# A nanobody on the surface of a Kistimonas cupin

The nanobody covered a stretch of strands and adjoining loops on a cupin domain-containing protein from Kistimonas, where greasy side chains lay beside polar and acidic ones. All structures and outcomes described here were computed, and none was tested at the bench.

Target: MNYKVTIEKNTRIPYTDLLAFADNGIASSTLLKTDTAEVCVMTLDEGEEISEHAVPKEVLIQVFEGRIAFTIDGEILDIRPGEIVRMAPQAPHSLRALEPSRMMLSLLSV

Starting nanobody: QVQLVESGGGSAQPGGSLRLSCAVSGSIDNLQYMGWFRQAPGKQRELVARIITILSATNYADSVKGRFTISRDNGWNTVYLQSNSLKPEDSAVYYCNVAKLGPDGKSSSNYWGQGTQVTVSS

The two are predicted to dock like this:
């Protein structure tokens, strides 16, 4: 069993404390990982991209800060703070940060 | 400390292919991404491709999309760059790069290889 936890239990944590914006423009950190689930956070400077790919998992993305243009199954979705998007397994997707952005990704095996 | 050793550079004709490899040794705790940058004479070093640890998500420069493919082994001990449909403007020194998040959770530490030359004849 692959088990990893990087955040303190029973503690309120502001999302801005989870992961800083990195000098290289993109950063990520795993908050929790099990055999069937991974929850991580990412920070992206304005203009940073993740190229089109697909993963064999259900993915929920929560935007905490900034603004991200997602392309999922060829459709562009402009996601803002307080909004989520779900991607089905194997859906081709890419993204670009339109502003400095922070998001959480929850990846679930089905 | 992380040590990076590139291989697979060399000469190619336009339209040809090269496969670059980077052997990674040392601690990869707090790994953020591995990738390739390149630098031509008189130009700034630029991103070519990187793999981010989350989902093995990839990030390619526009100039190489559809032609180059980055990959890695399961253990993050080797990162590869398959460079297809090579053009003279791809000529550069290619550097393997590893980025790790520092202990403060904010700073990034970058590690670089010595570089490997790719030359595409005109």
């Amino acid at each position: 069993m692959n088990y990893k936890v990087t955040i303190e239990k029973n503690t309120r944590i502001p999302y801005t404390d989870l992961l800083a914006f990195a000098d290289n423009g993109i950063a990520s950190s795993t908050l929790l990982k099990t055999d069937t689930a991974e929850v991580c956070v990412m920070t992206l400077d304005e203009g940073e991209e993740i190229s089109e790919h697909a993963v064999p998992k259900e993915v929920l993305i929560q935007v905490f800060e900034g603004r991200i243009a997602f392309t999922i199954d060829g459709e562009i979705l402009d996601i803002r703070p307080g909004e989520i998007v779900r991607m089905a397994p194997q859906a081709p997707h890419s993204l670009r940060a339109l502003e400095p952005s922070r998001m959480m990704l929850s990846l679930l095996s089905v | 400390q992380v040590q990076l050793v590139e291989s697979g550079g060399g000469s190619a004709q336009p339209g040809g292919s090269l496969r670059l490899s980077c052997a990674v040794s040392g601690s990869i705790d707090n790994l953020q991404y591995m990738g390739w940058f390149r630098q031509a004479p008189g130009k700034q070093r630029e991103l070519v491709a990187r793999i981010i640890t989350i989902l093995s998500a990839t990030n390619y420069a526009d100039s190489v999309k559809g032609r180059f493919t980055i990959s890695r082994d399961n253990g993050w001990n080797t990162v590869y760059l398959q460079s297809n449909s090579l053009k003279p403007e791809d000529s550069a020194v290619y550097y393997c790069n590893v980025a790790k998040l520092g202990p403060d959770g904010k700073s990034s530490s970058n590690y670089w290889g010595q570089g490997t030359q790719v030359t595409v004849s005109s």

Each mutant was compared with the parent, the best design up to that point. Numbering runs sequentially along each chain rather than by an antibody scheme, and residues belong to the nanobody unless marked as the target's.

## The CDR loops and the strand around target Ile26

The first mutant carried phenylalanine in place of Tyr33, isoleucine in place of Arg50, leucine in place of Gly105 and glutamate in place of Ser108. It was predicted to weaken binding greatly, and could not be placed reliably. It lacked the groups with which Tyr33 (CDR1) had hydrogen-bonded to target Asn24 and Arg50 (CDR2) had formed a salt bridge with target Glu48, a possible cause.

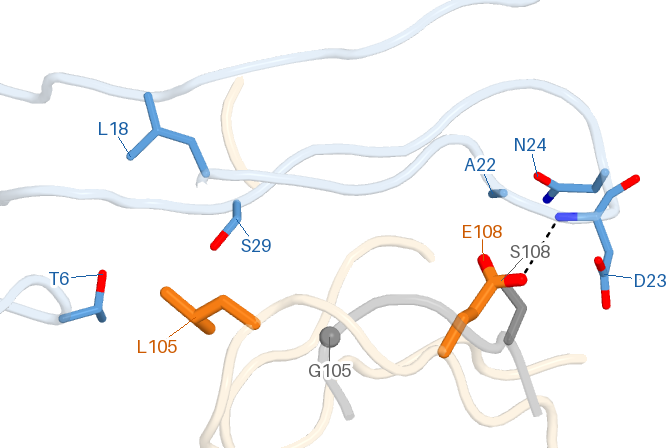
Leucine for Gly105 and glutamate for Ser108 near target Leu18 and Asn24, with old side chains gray, new ones orange and target residues blue. Each close-up shows one of several predicted models, with close polar atoms joined by dashes; the description keeps to bonds found in a majority of the models.

Asparagine in place of Tyr33, serine in place of Ile52, valine in place of Leu55 and histidine in place of Asn59 were predicted to impair binding. The pose was uncertain, but smaller side chains may have loosened the hold of Ile52 on target Ile26 and Ile50, and of Leu55 on target Val55 and Leu107.

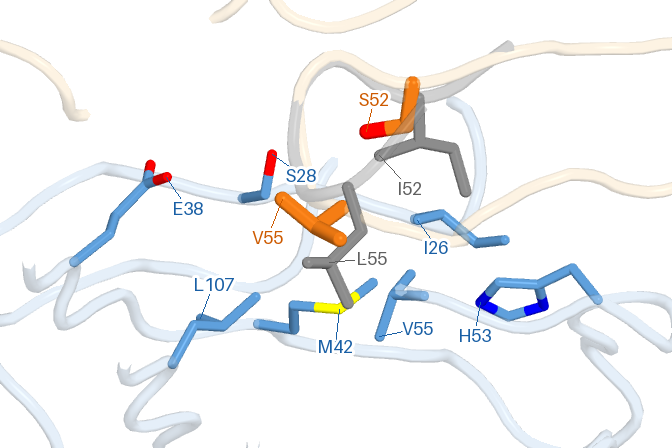
Valine for Leu55 and serine for Ile52, laid onto the parent's pose near target Ile26, Val55 and Leu107.

Valine in place of Gln32, in CDR1, was predicted to strengthen binding, and this mutant became the parent. Valine gave up glutamine's hydrogen bond to the backbone of target Ser28 but stayed against target Ala27, while Leu101 in CDR3 reached target Ser29. A compact nonpolar side chain apparently suited this spot better than a flexible polar one.

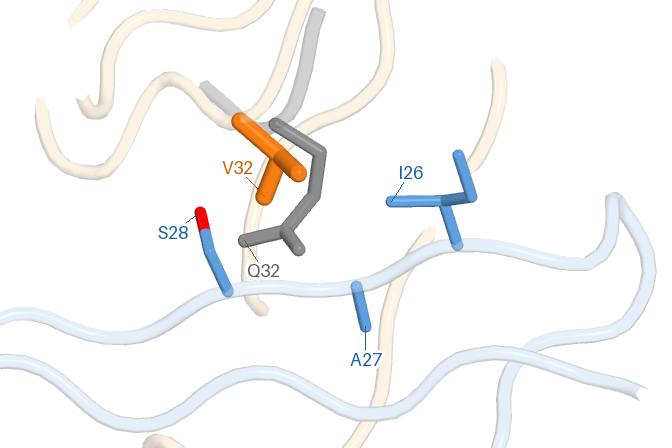
Valine for Gln32 beside target Ile26, Ala27 and Ser28.

## CDR2, from target Cys40 to Ser51

With leucine in place of Ile54, lysine in place of Thr58 and glycine in place of Lys106, predicted binding weakened sharply. Leucine shifted from target Ser28 toward target Met42 and Leu105, and position 58 kept its backbone bonds to target Ser51. Glycine lost Lys106's hydrogen bonds to the backbone of target Asp17 and Ala20, perhaps freeing CDR3.

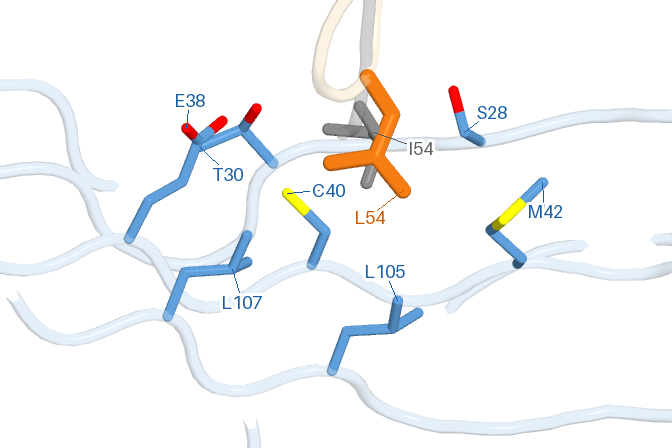
Leucine for Ile54 among target Cys40, Met42 and Leu105.

Phenylalanine in place of Arg50, tyrosine in place of Leu55 and asparagine in place of Gly105 were predicted to impair binding severely. No dependable pose emerged. Phenylalanine could not reproduce arginine's polar bonds, and tyrosine may have been too bulky for the site leucine filled.

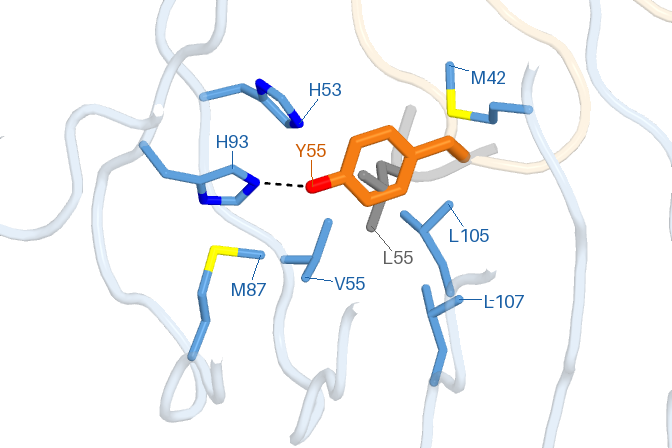
Tyrosine for Leu55 near target Val55, Leu105 and Leu107.

The next mutant had serine in place of Thr53, glycine in place of Leu55, and threonine in place of both Gly105 and Ser109. It was predicted to weaken binding. Glycine only grazed target Val55 and Leu107, leaving a hydrophobic patch largely uncovered. That seemed the likeliest cost, since the other positions had little or no contact.

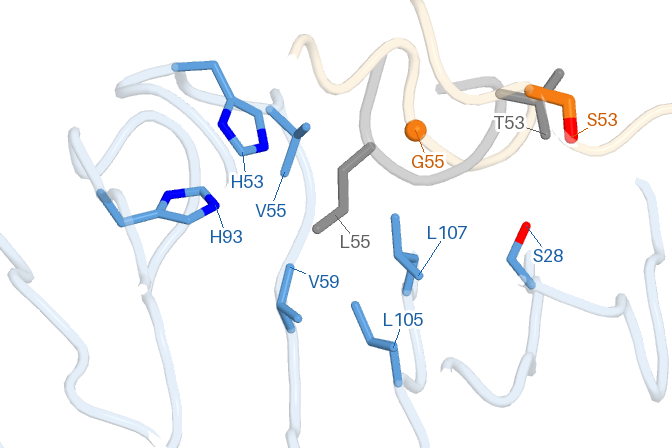
Glycine for Leu55 and serine for Thr53 near target Ser28, Val55 and Leu107.

Isoleucine in place of Ala57, aspartate in place of Asn59 and isoleucine in place of Lys100 were together predicted to improve binding, and all were carried forward. Ile57 kept alanine's contact with target His53 and extended to target Val55. Asp59 exchanged a bond to the backbone of target Glu49 for hydrogen bonds to the backbone and side chain of target Ser51, both suitable donors for a carboxylate, and rested against target Ile50. Position 100 made no lasting contact. The CDR2 gains plausibly outweighed the loss of hydrogen bonds from Tyr33 and Arg50 to target Asn24.

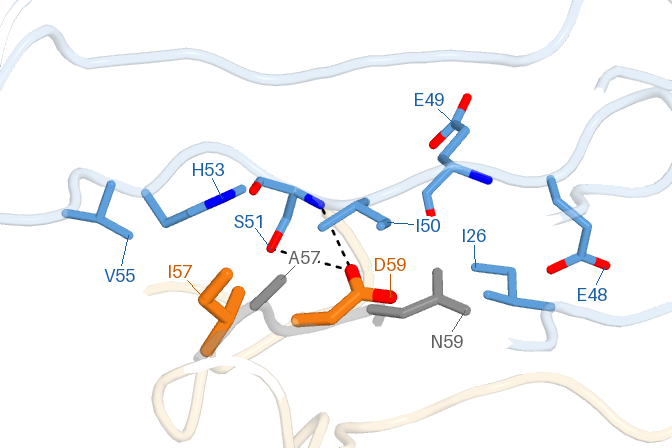
Aspartate for Asn59 and isoleucine for Ala57 along target Ile50, Ser51, His53 and Val55.

## Positions 33 and 54 and the CDR3 edge

Histidine in place of Tyr33, with leucine in place of both Ile54 and Ala99, was predicted to weaken binding substantially. His33 bonded to the backbone of target Ile26, and Leu99 reached target Ala22 and Ala27. However, position 54 lost target Met42 and Lys106 lost its backbone bond to target Ala20, so the added bulk may have displaced CDR3.

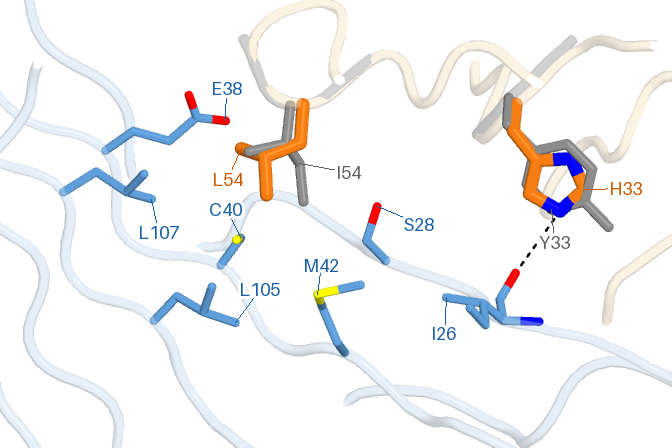
Leucine for Ile54 and histidine for Tyr33 near target Ile26, Cys40 and Met42.

Aspartate in place of Ile54, asparagine in place of Asp59, arginine in place of Lys106 and tryptophan in place of Ser108 were predicted to impair binding heavily. The pose was unresolved, though a charge where isoleucine had met target Cys40 and Met42 would probably be costly to bury.

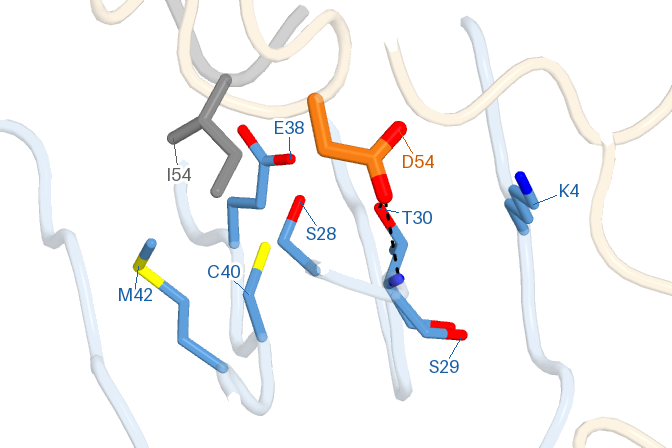
Aspartate for Ile54 near target Glu38, Cys40 and Met42.

On its own, histidine in place of Tyr33 was predicted to weaken binding. Tyrosine had only brushed target Ile26, whereas histidine hydrogen-bonded to its backbone. The contacts did not explain the decline, but they showed that an added hydrogen bond need not help.

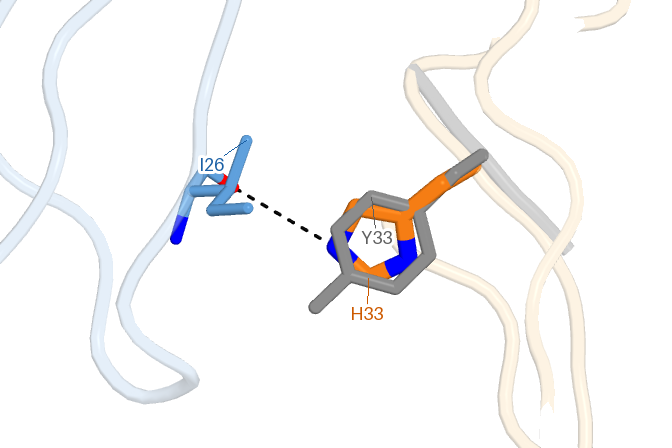
Histidine for Tyr33 beside target Ile26.

Threonine in place of Gly105, also alone, was predicted to impair binding. Both residues merely skimmed target Leu18 and Leu19, while Val32 lost contact with target Ser28. Threonine may have restricted a turn that glycine allowed.

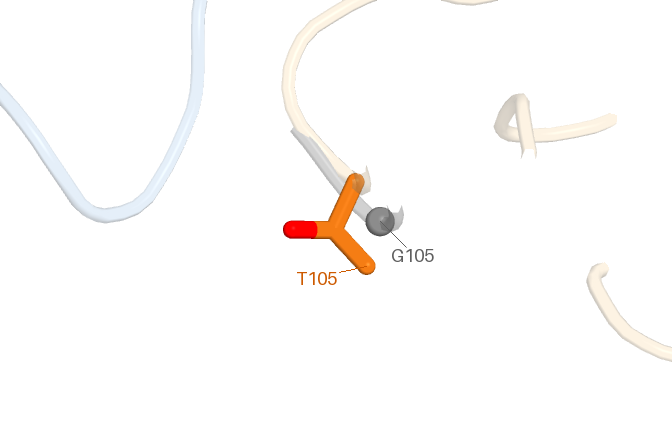
Threonine for Gly105, with no target residue near enough to draw.

Tyrosine in place of both Ile54 and Ile57, threonine in place of Asp59 and glutamine in place of Leu101 were predicted to weaken binding drastically. The nanobody found no trustworthy position. Aromatic rings may have crowded the isoleucine sites, and aspartate was no longer available to engage target Ser51.

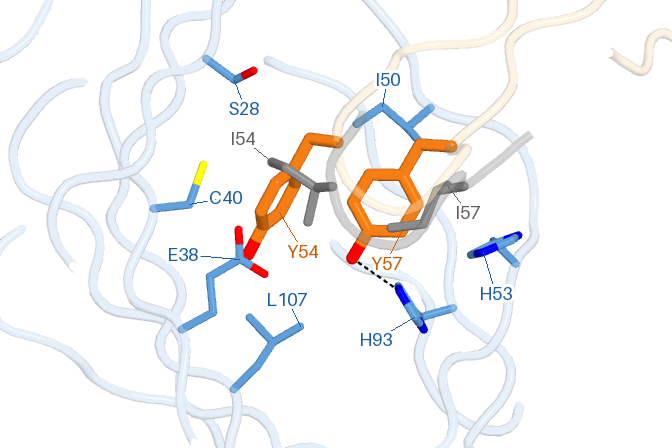
Tyrosines for Ile54 and Ile57 near target Cys40, Ile50 and His53.

Combining histidine in place of Tyr33, leucine in place of Ile54 and threonine in place of Ser109 was predicted to impair binding. His33 and Asn110 hydrogen-bonded to target Asn24, but position 54 again lost target Met42, and position 109 stayed clear of the target. The histidine, unfavorable alone, could have accounted for the decline.

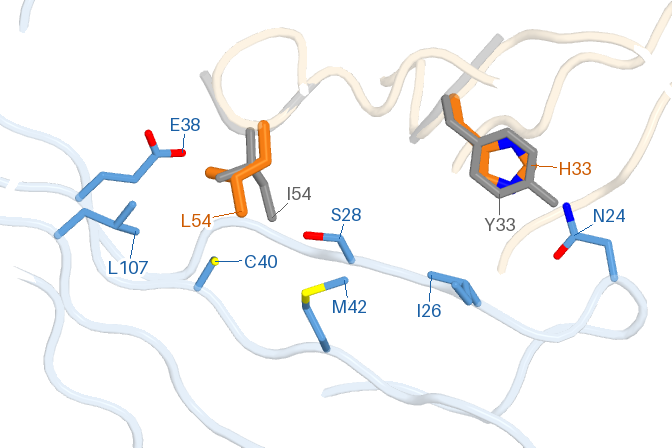
Leucine for Ile54 and histidine for Tyr33 near target Asn24, Cys40 and Met42.

## The rim near target Lys4 and Lys57

Serine in place of both Thr53 and Gly102, threonine in place of Gly105 and methionine in place of Ser107 were predicted to strengthen binding, making this mutant the parent. None of the new side chains touched the target more than lightly. Instead, Asn30 gained a hydrogen bond to target Lys4, Ile52 regained target Ile26, and Lys106 settled against target Leu18. The mutations probably reshaped the loops, and since Thr105 had been unfavorable alone, its effect may have depended on its companions.

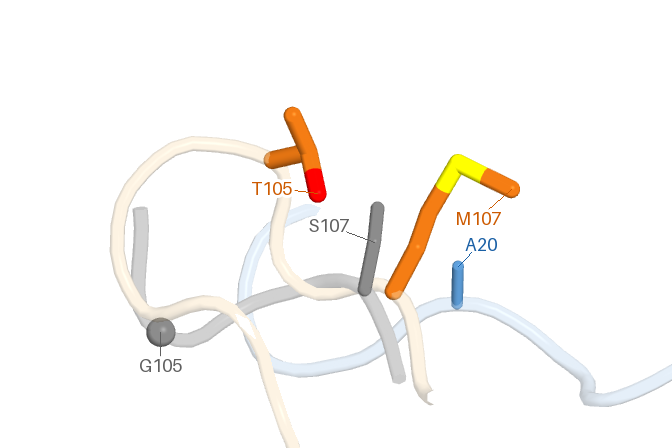
Threonine for Gly105 and methionine for Ser107 near target Ala20, with the old binder laid onto the new pose.

Arginine in place of Asn30, tryptophan in place of Tyr33 and lysine in place of Ser53 were predicted to impair binding markedly. Without a reliable pose, the cause remained uncertain. Arginine may have been repelled by target Lys4, and the other larger side chains may have crowded the strand carrying target Ile26.

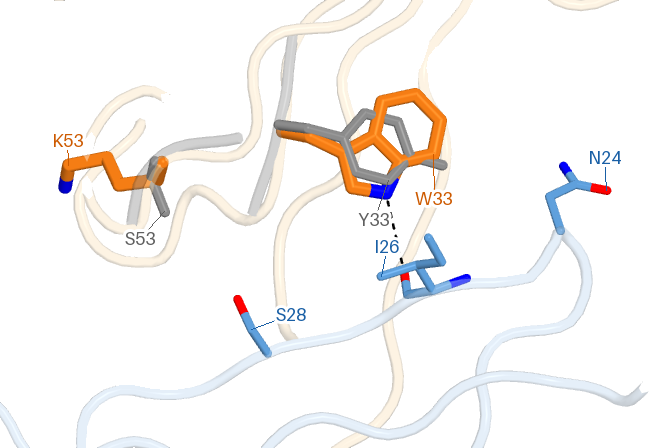
Tryptophan for Tyr33 and lysine for Ser53 near target Asn24, Ile26 and Ser28.

A mutant with leucine in place of Tyr33, glutamate in place of Leu55, serine in place of Asp59 and lysine in place of Leu101 was predicted to weaken binding. Positions 33 and 101 kept their contacts. Glu55 formed a salt bridge with target Lys57, but lay against hydrophobic residues and near the like charge of target Glu38. Ser59 bonded to the backbone of target Glu49 instead of target Ser51. These costs apparently exceeded the salt bridge's worth.

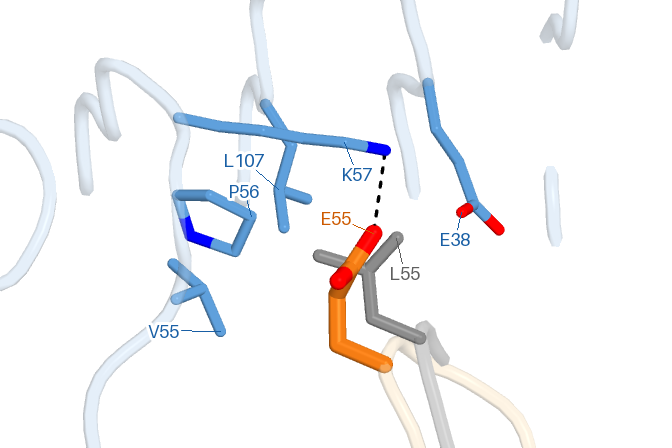
Glutamate for Leu55 among target Glu38, Val55, Lys57 and Leu107.

Glycine in place of Asn30, leucine in place of Arg50, threonine in place of Ser53 and isoleucine in place of Leu101 were predicted to weaken binding greatly. The placement was doubtful. Glycine removed the side chain that bonded to target Lys4, and the replacements at 50 and 101 may have fitted poorly against target Ile26 and Leu19.

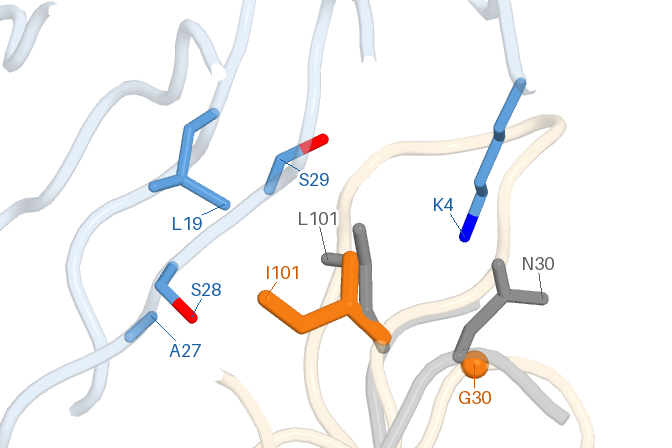
Isoleucine for Leu101 and glycine for Asn30, laid onto the parent's pose near target Lys4, Leu19 and Ser29.

## The whole interface

The best design carried Val32, Ser53, Ile57, Asp59, Ile100, Ser102, Thr105 and Met107. It was predicted to bind far better than the starting nanobody, with a confidently modelled interface.

Final nanobody: QVQLVESGGGSAQPGGSLRLSCAVSGSIDNLVYMGWFRQAPGKQRELVARIISILSITDYADSVKGRFTISRDNGWNTVYLQSNSLKPEDSAVYYCNVAILSPDTKMSSNYWGQGTQVTVSS

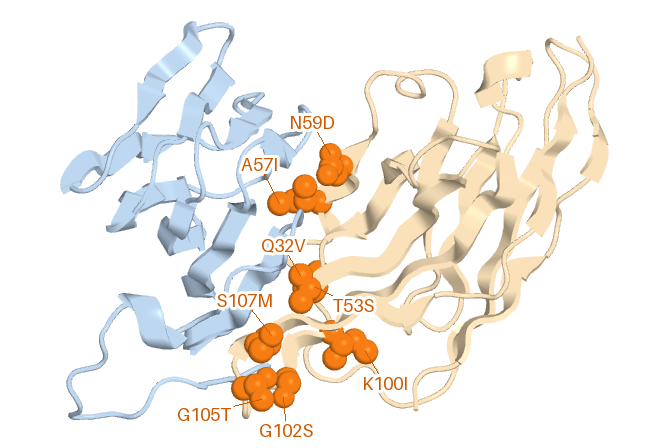
The final complex, with the target pale blue, the nanobody pale orange and side chains that differ from the start as orange spheres.

The predictions favored an aliphatic CDR2: Ile52 on target Ile26 and Ile50, Ile54 on target Cys40 and Met42, Leu55 on target Val55 and Leu107, and Ile57 on target His53 and Val55. Compact Val32 suited target Ala27, Tyr33 and Arg50 covered target Ile26, and Leu101 met target Leu19 and Ser29. Around this core, the favored polar links were Asp59 to target Ser51, Asn30 to target Lys4, and the backbone of Lys106 to target Ala20.

The predictions argued against charges or aromatic rings at 54 and 55, shrinking 52 or 55, and replacing Tyr33 or Arg50. Most of those warnings came from combined mutations, so they were less certain than the isolated preferences for valine over glutamine at 32 and tyrosine over histidine at 33.